Client: The target is a bacterial DsrE family protein, tRNA 2-thiouridine synthesizing protein D: MERAVVIINEAPSSMRAWNGFRLSGALIGADTKAEVFLLNDGAFCALKGQTTPDEISGQNTGAKIKELLGLGARIRLCTQCAQTRGITEGMVVEGVEWVSMVDLAKSIRESNKVVSF

The starting minibinder is: SYKRELRRLLREFLRAREKGLKTPGGKRVAQRVIDFLIQPLGEGVLSKEASRKAKRIAYLLSEIITVPAMSPEEVDAFAQEAKDLMEEILAL

Consultant: Every structure and effect on binding here is a model's prediction, with no assay behind it.

Client: What does L46M do to the binder?

Consultant: It is predicted to be helpful, and this mutant becomes the parent. Neither leucine nor methionine at this loop position keeps in touch with the target, and binder K55 loses its contact with target L71, so the contacts don't explain the gain.

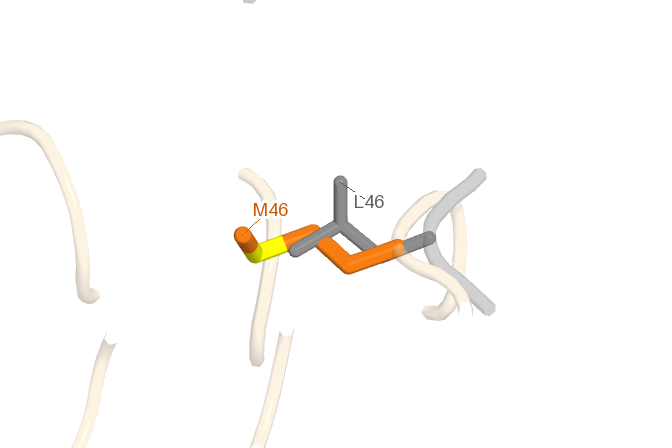
L46M, with the old side chain gray and the new one orange; target residues, blue in these close-ups, are too distant to appear. These views use one predicted model apiece and draw its polar contacts as dashes; the discussion ignores those that don't recur across predictions.

Client: What about E63L?

Consultant: The predicted effect is strongly negative. E63, on the binder's third helix, forms a salt bridge with target R22, and with leucine the binder finds no reliable placement. Removing the arginine's charge partner is the likely cause.

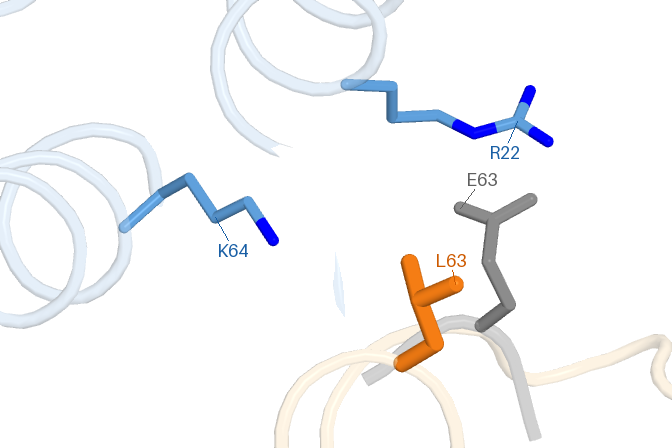
E63L with target R22 and K64.

Client: And R56M?

Consultant: This mutant is predicted to bind much worse. Both side chains lie against target G29 from the third helix, so the contacts leave the loss unexplained. Arginine's charge or polar tip may matter.

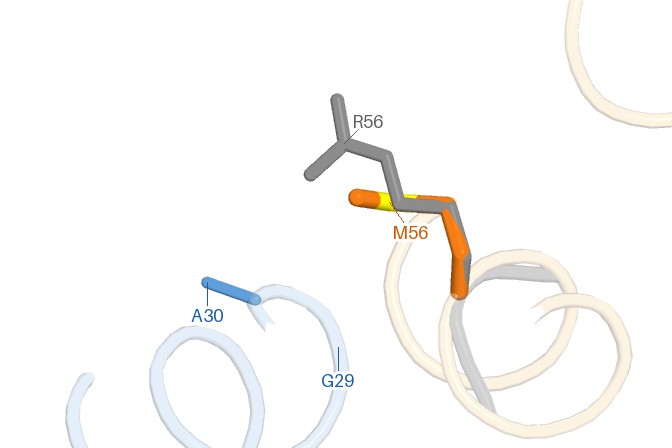
R56M with target G29 and A30.

Client: How does I34M+E63Q fare?

Consultant: The pair is predicted to be very harmful. In the parent, second-helix I34 rests against target E67 and E63 pairs with target R22; the mutant has no dependable docking position. Glutamine keeps glutamate's shape without its charge, a plausible cause, but I34M could share the blame.

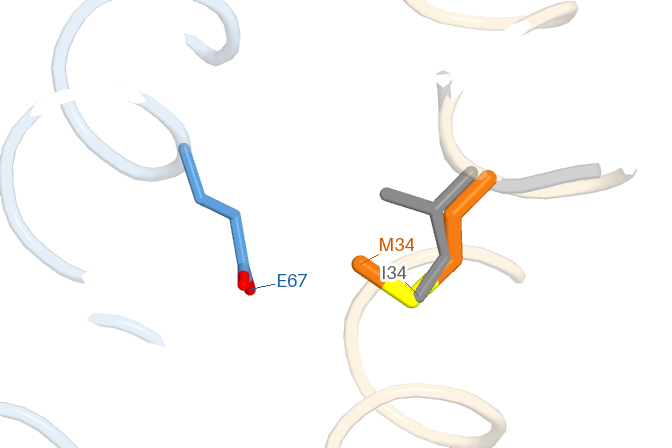
I34M with target E67.

Client: What happens with R52K+V67T?

Consultant: The predicted effect is positive, and both substitutions join the parent. On the third helix, lysine keeps arginine's contact with target D31 and adds a salt bridge to it. Binder loop residue 67 only grazes target R22, as valine or threonine. The charge pair could help, but neither substitution can take the credit alone.

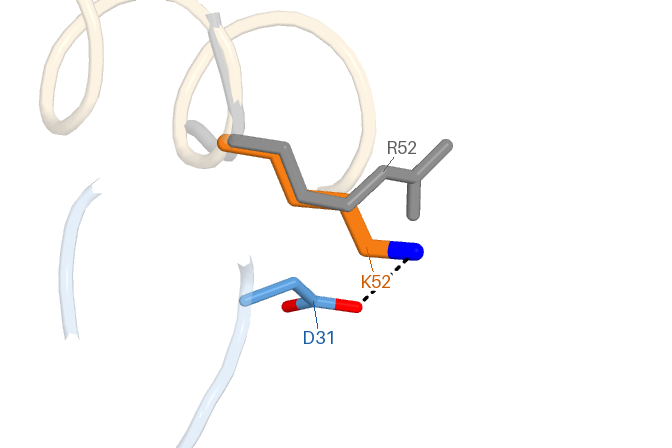
R52K with target D31.

Client: What about Y59L?

Consultant: It is predicted to bind far worse. Y59, on the third helix, covers target G25 and A26, and with leucine the complex cannot be placed with confidence. Such small residues leave an exposed patch of helix that probably suits a broad ring better than a shorter, branched chain.

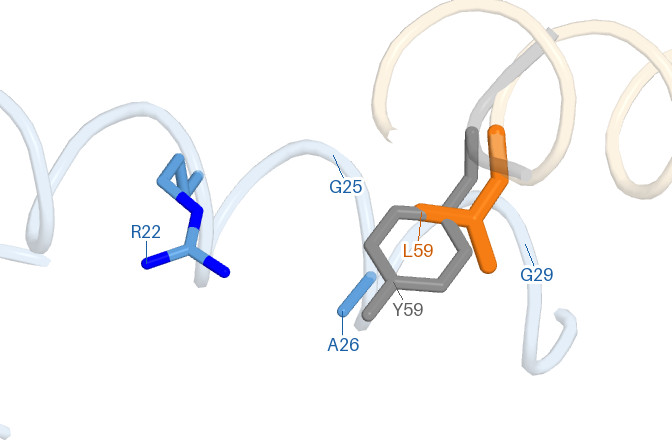
Y59L with target R22, G25, A26 and G29.

Client: And A58G?

Consultant: This one is predicted to be helpful, so the parent takes it on. The third-helix alanine sits against target L71, which glycine scarcely reaches. Glycine usually destabilizes a helix, but here losing the methyl group may let the two surfaces settle together more easily.

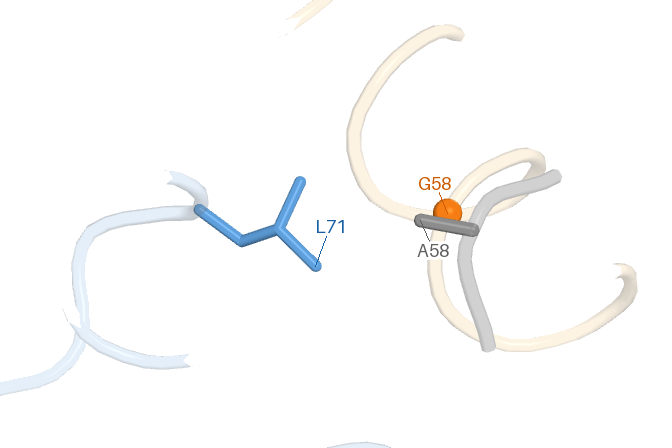
A58G with target L71.

Client: What does I34L do?

Consultant: It is predicted to be harmless, with no clear gain, so I34 stays. Leucine leans on target E67 as isoleucine does, suggesting that either hydrophobic shape will serve.

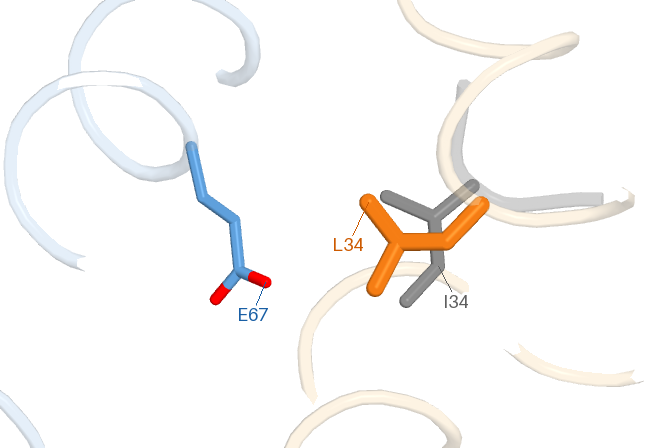
I34L with target E67.

Client: How about R56N?

Consultant: The predicted effect is negative. Asparagine still meets target G29, so again the contacts offer no explanation. With both a polar and a nonpolar replacement falling short, arginine's positive charge or long reach may be what counts.

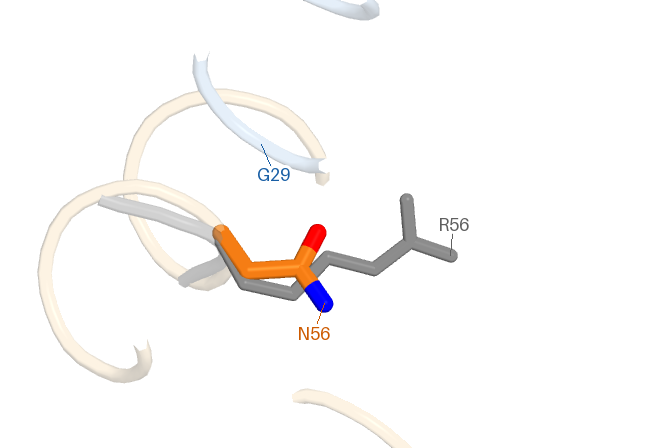
R56N with target G29.

Client: What comes of L41A+K55N?

Consultant: This mutant is predicted to bind much worse. Second-helix L41 brushes target G70 and L71, and alanine loses that touch, while third-helix residue 55 meets target I28 either way. The binder shifts: I34 leaves target E67, I38 leaves target G70, and S62 loses its hydrogen bond to target K64. Binder E63 and T66 engage K64 instead, and Y59 reaches target G29, apparently without compensating. This mutant alone cannot say which substitution is responsible.

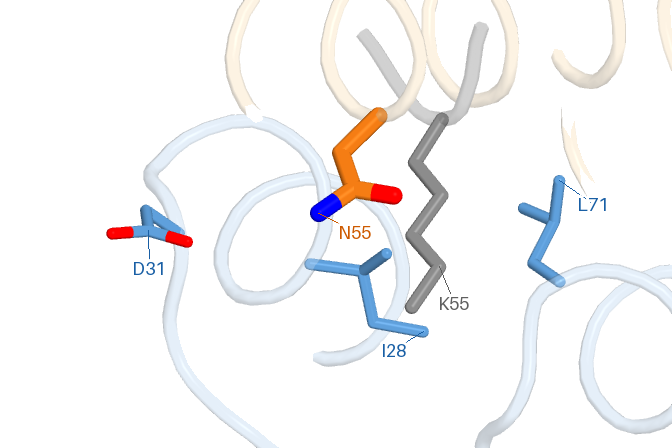
K55N with target I28, D31 and L71.

Client: And S51A?

Consultant: The predicted effect is neutral, and the parent keeps serine. Neither residue at this third-helix position has a lasting contact with the target, which fits the indifference.

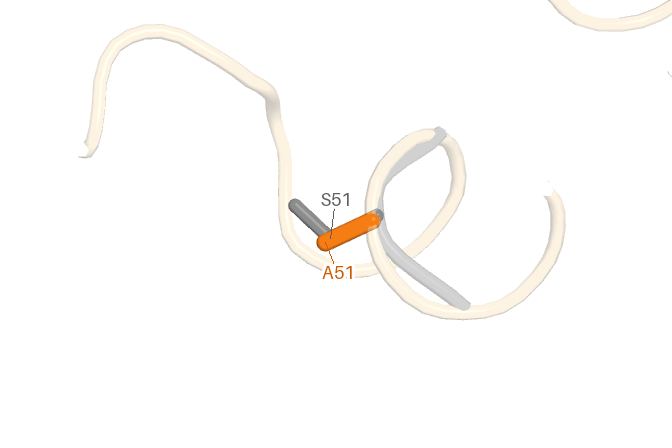
S51A, with no target residue near enough to draw.

Client: What about Q31H+I34T?

Consultant: Together they are predicted to be very harmful. On the second helix, Q31 only skims target E67, whereas histidine presses against it and forms a hydrogen bond. But threonine gives up I34's contact with E67, and binder T66 parts from target G58. Losing hydrophobic bulk at 34 may outweigh the new bond, though the two effects aren't separated.

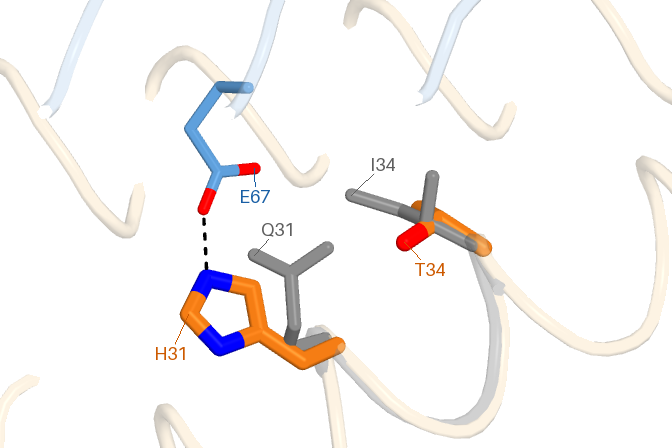
Q31H+I34T with target E67, the old binder overlaid on the new pose.

Client: How does I38Q+L41I do?

Consultant: It is predicted to bind worse. Second-helix I38 lies across target G70 and L71, and glutamine retains only G70. Binder residue 41 touches both lightly, before and after. A polar amide is probably a poor partner for target L71, although L41I may contribute too.

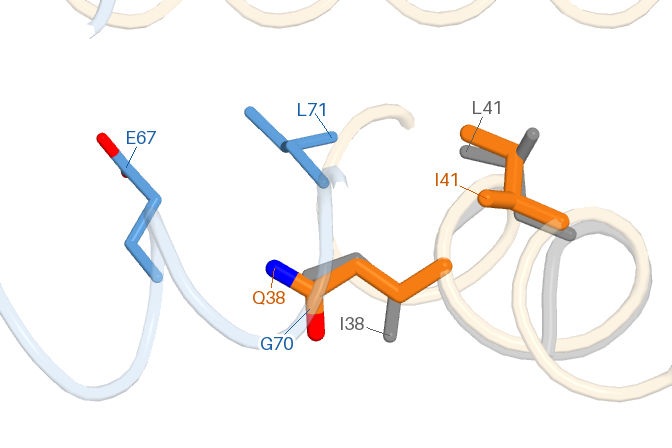
I38Q+L41I with target E67, G70 and L71.

Client: And G58I?

Consultant: The predicted effect is strongly negative. Where glycine hardly meets target L71, isoleucine contacts both it and target E67, yet binder I34 loses E67 and I38 loses L71. The bulky side chain seems to wedge its neighbours away, consistent with glycine also outdoing alanine here.

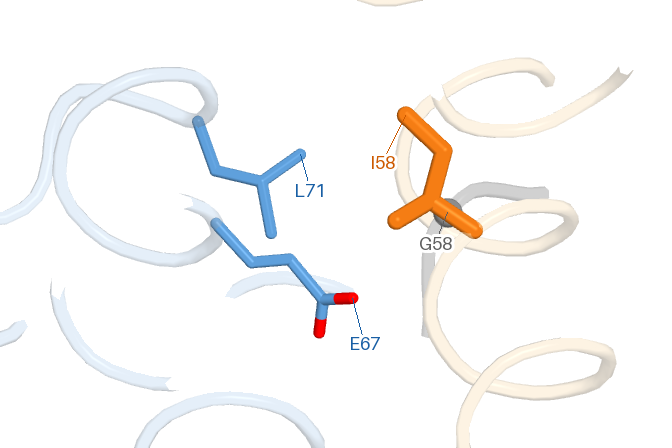
G58I with target E67 and L71.

Client: What does K52R do?

Consultant: Restoring arginine is predicted to be harmless, and K52 stays. Both lie against target D31, with no salt bridge evident for either in this comparison. Either positive residue seems acceptable, which cautions against crediting lysine for the earlier paired gain.

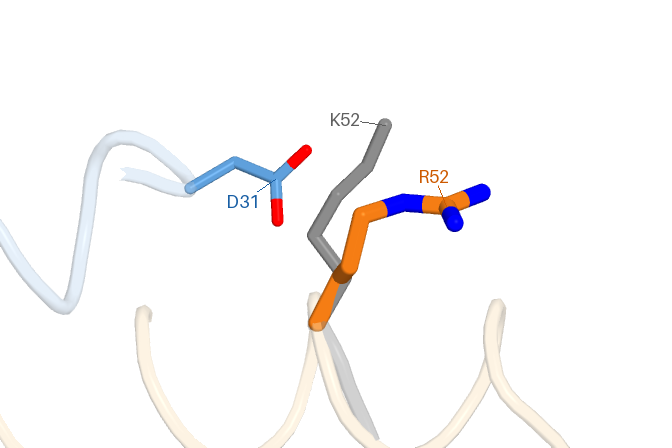
K52R with target D31.

Client: What about L41A by itself?

Consultant: It is predicted to be very harmful. The light touch on target G70 and L71 disappears and the binder shifts again. Its I34, K55 and R56 come away from target E67, I28 and G29, respectively. Binder K55 now pairs with target D31, while E63 and T66 engage target K64. So L41A could account for the earlier loss without K55N; leucine may brace the binder's helices in position.

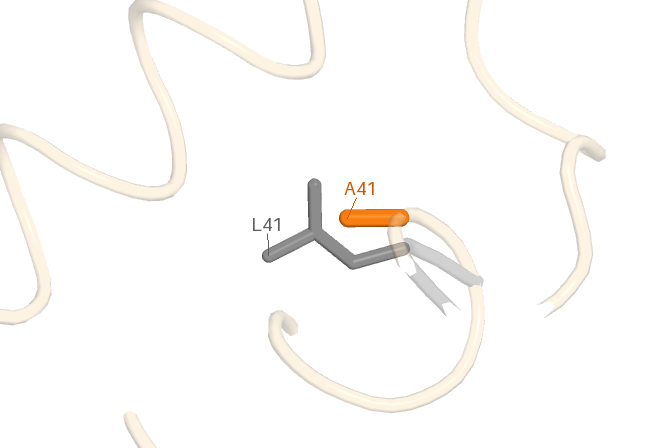
L41A, the old binder overlaid on the new pose, with no target residue near enough to draw.

Client: And P40A?

Consultant: This mutant is predicted to bind better and becomes the parent. Neither residue at 40 holds a target contact, but binder I38 gains target E67, and binder L41 and K55 settle against target L71, while T66 loses target G58. Proline disrupts a helix's backbone hydrogen bonding, so alanine may let the second helix present its side chains better.

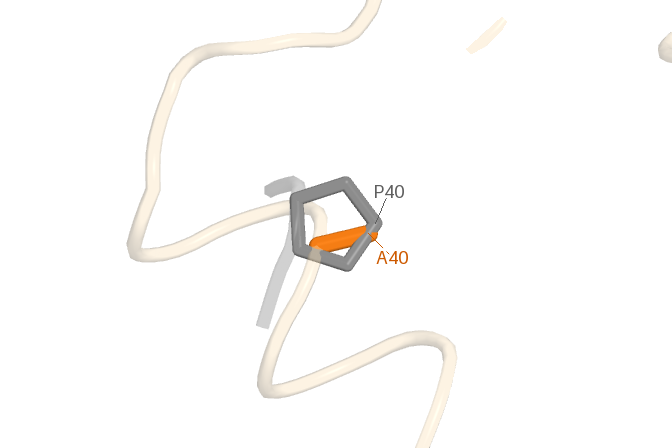
P40A, with no target residue near enough to draw.

Client: What happens with E63F?

Consultant: The predicted effect is strongly negative, so glutamate stays. The salt bridge to target R22 gives way to a glancing touch from the ring, and binder Y59 gains target G29 without making up for it. Every uncharged replacement tried at 63 fares badly, pointing to a need for negative charge.

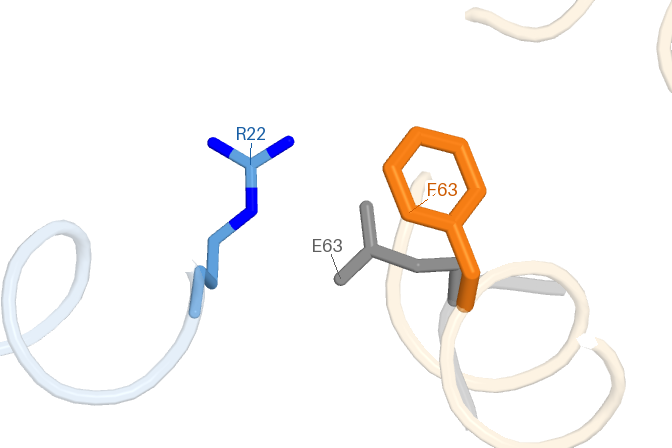
E63F with target R22.

Client: Which design comes out best?

Consultant: The parent carrying P40A+L46M+R52K+A58G+V67T, which is predicted to bind far better than the start, with a confidently modelled interface: SYKRELRRLLREFLRAREKGLKTPGGKRVAQRVIDFLIQALGEGVMSKEASKKAKRIGYLLSEIITTPAMSPEEVDAFAQEAKDLMEEILAL

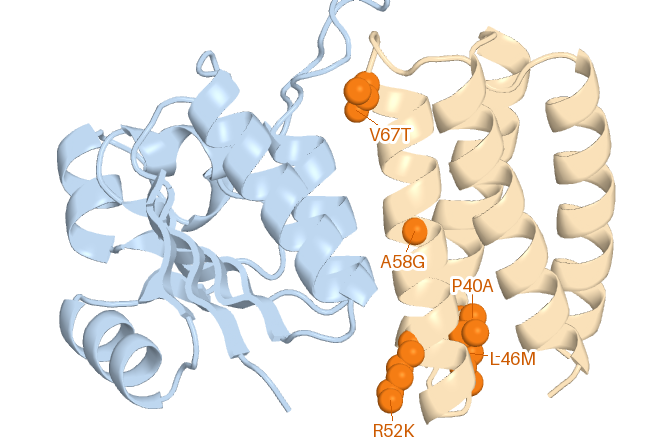
The whole final complex, target pale blue and binder pale orange, with side chains that differ from the start as orange spheres.

Client: So what does this target want from a binder?

Consultant: The predictions favor an acidic residue at binder position 63 facing target R22, tyrosine at 59 over target G25 and A26, arginine at 56 beside target G29, and lysine or arginine at 52 by target D31. On the second helix, they favor hydrophobic side chains against target E67, G70 and L71: isoleucine or leucine at 34, leucine at 41 and probably isoleucine at 38. Glycine at 58 and alanine at 40 appear to help that face fit.

The modelled interface also has binder K55 against target I28 and L71, S62 hydrogen-bonding to target K64 and E67, and T66 against target W18, though no mutant isolates their roles. The predictions argue against neutralizing 63 or 56, trading the ring at 59 for leucine, shrinking 41 or adding bulk at 58, even when a substitution brings new contacts.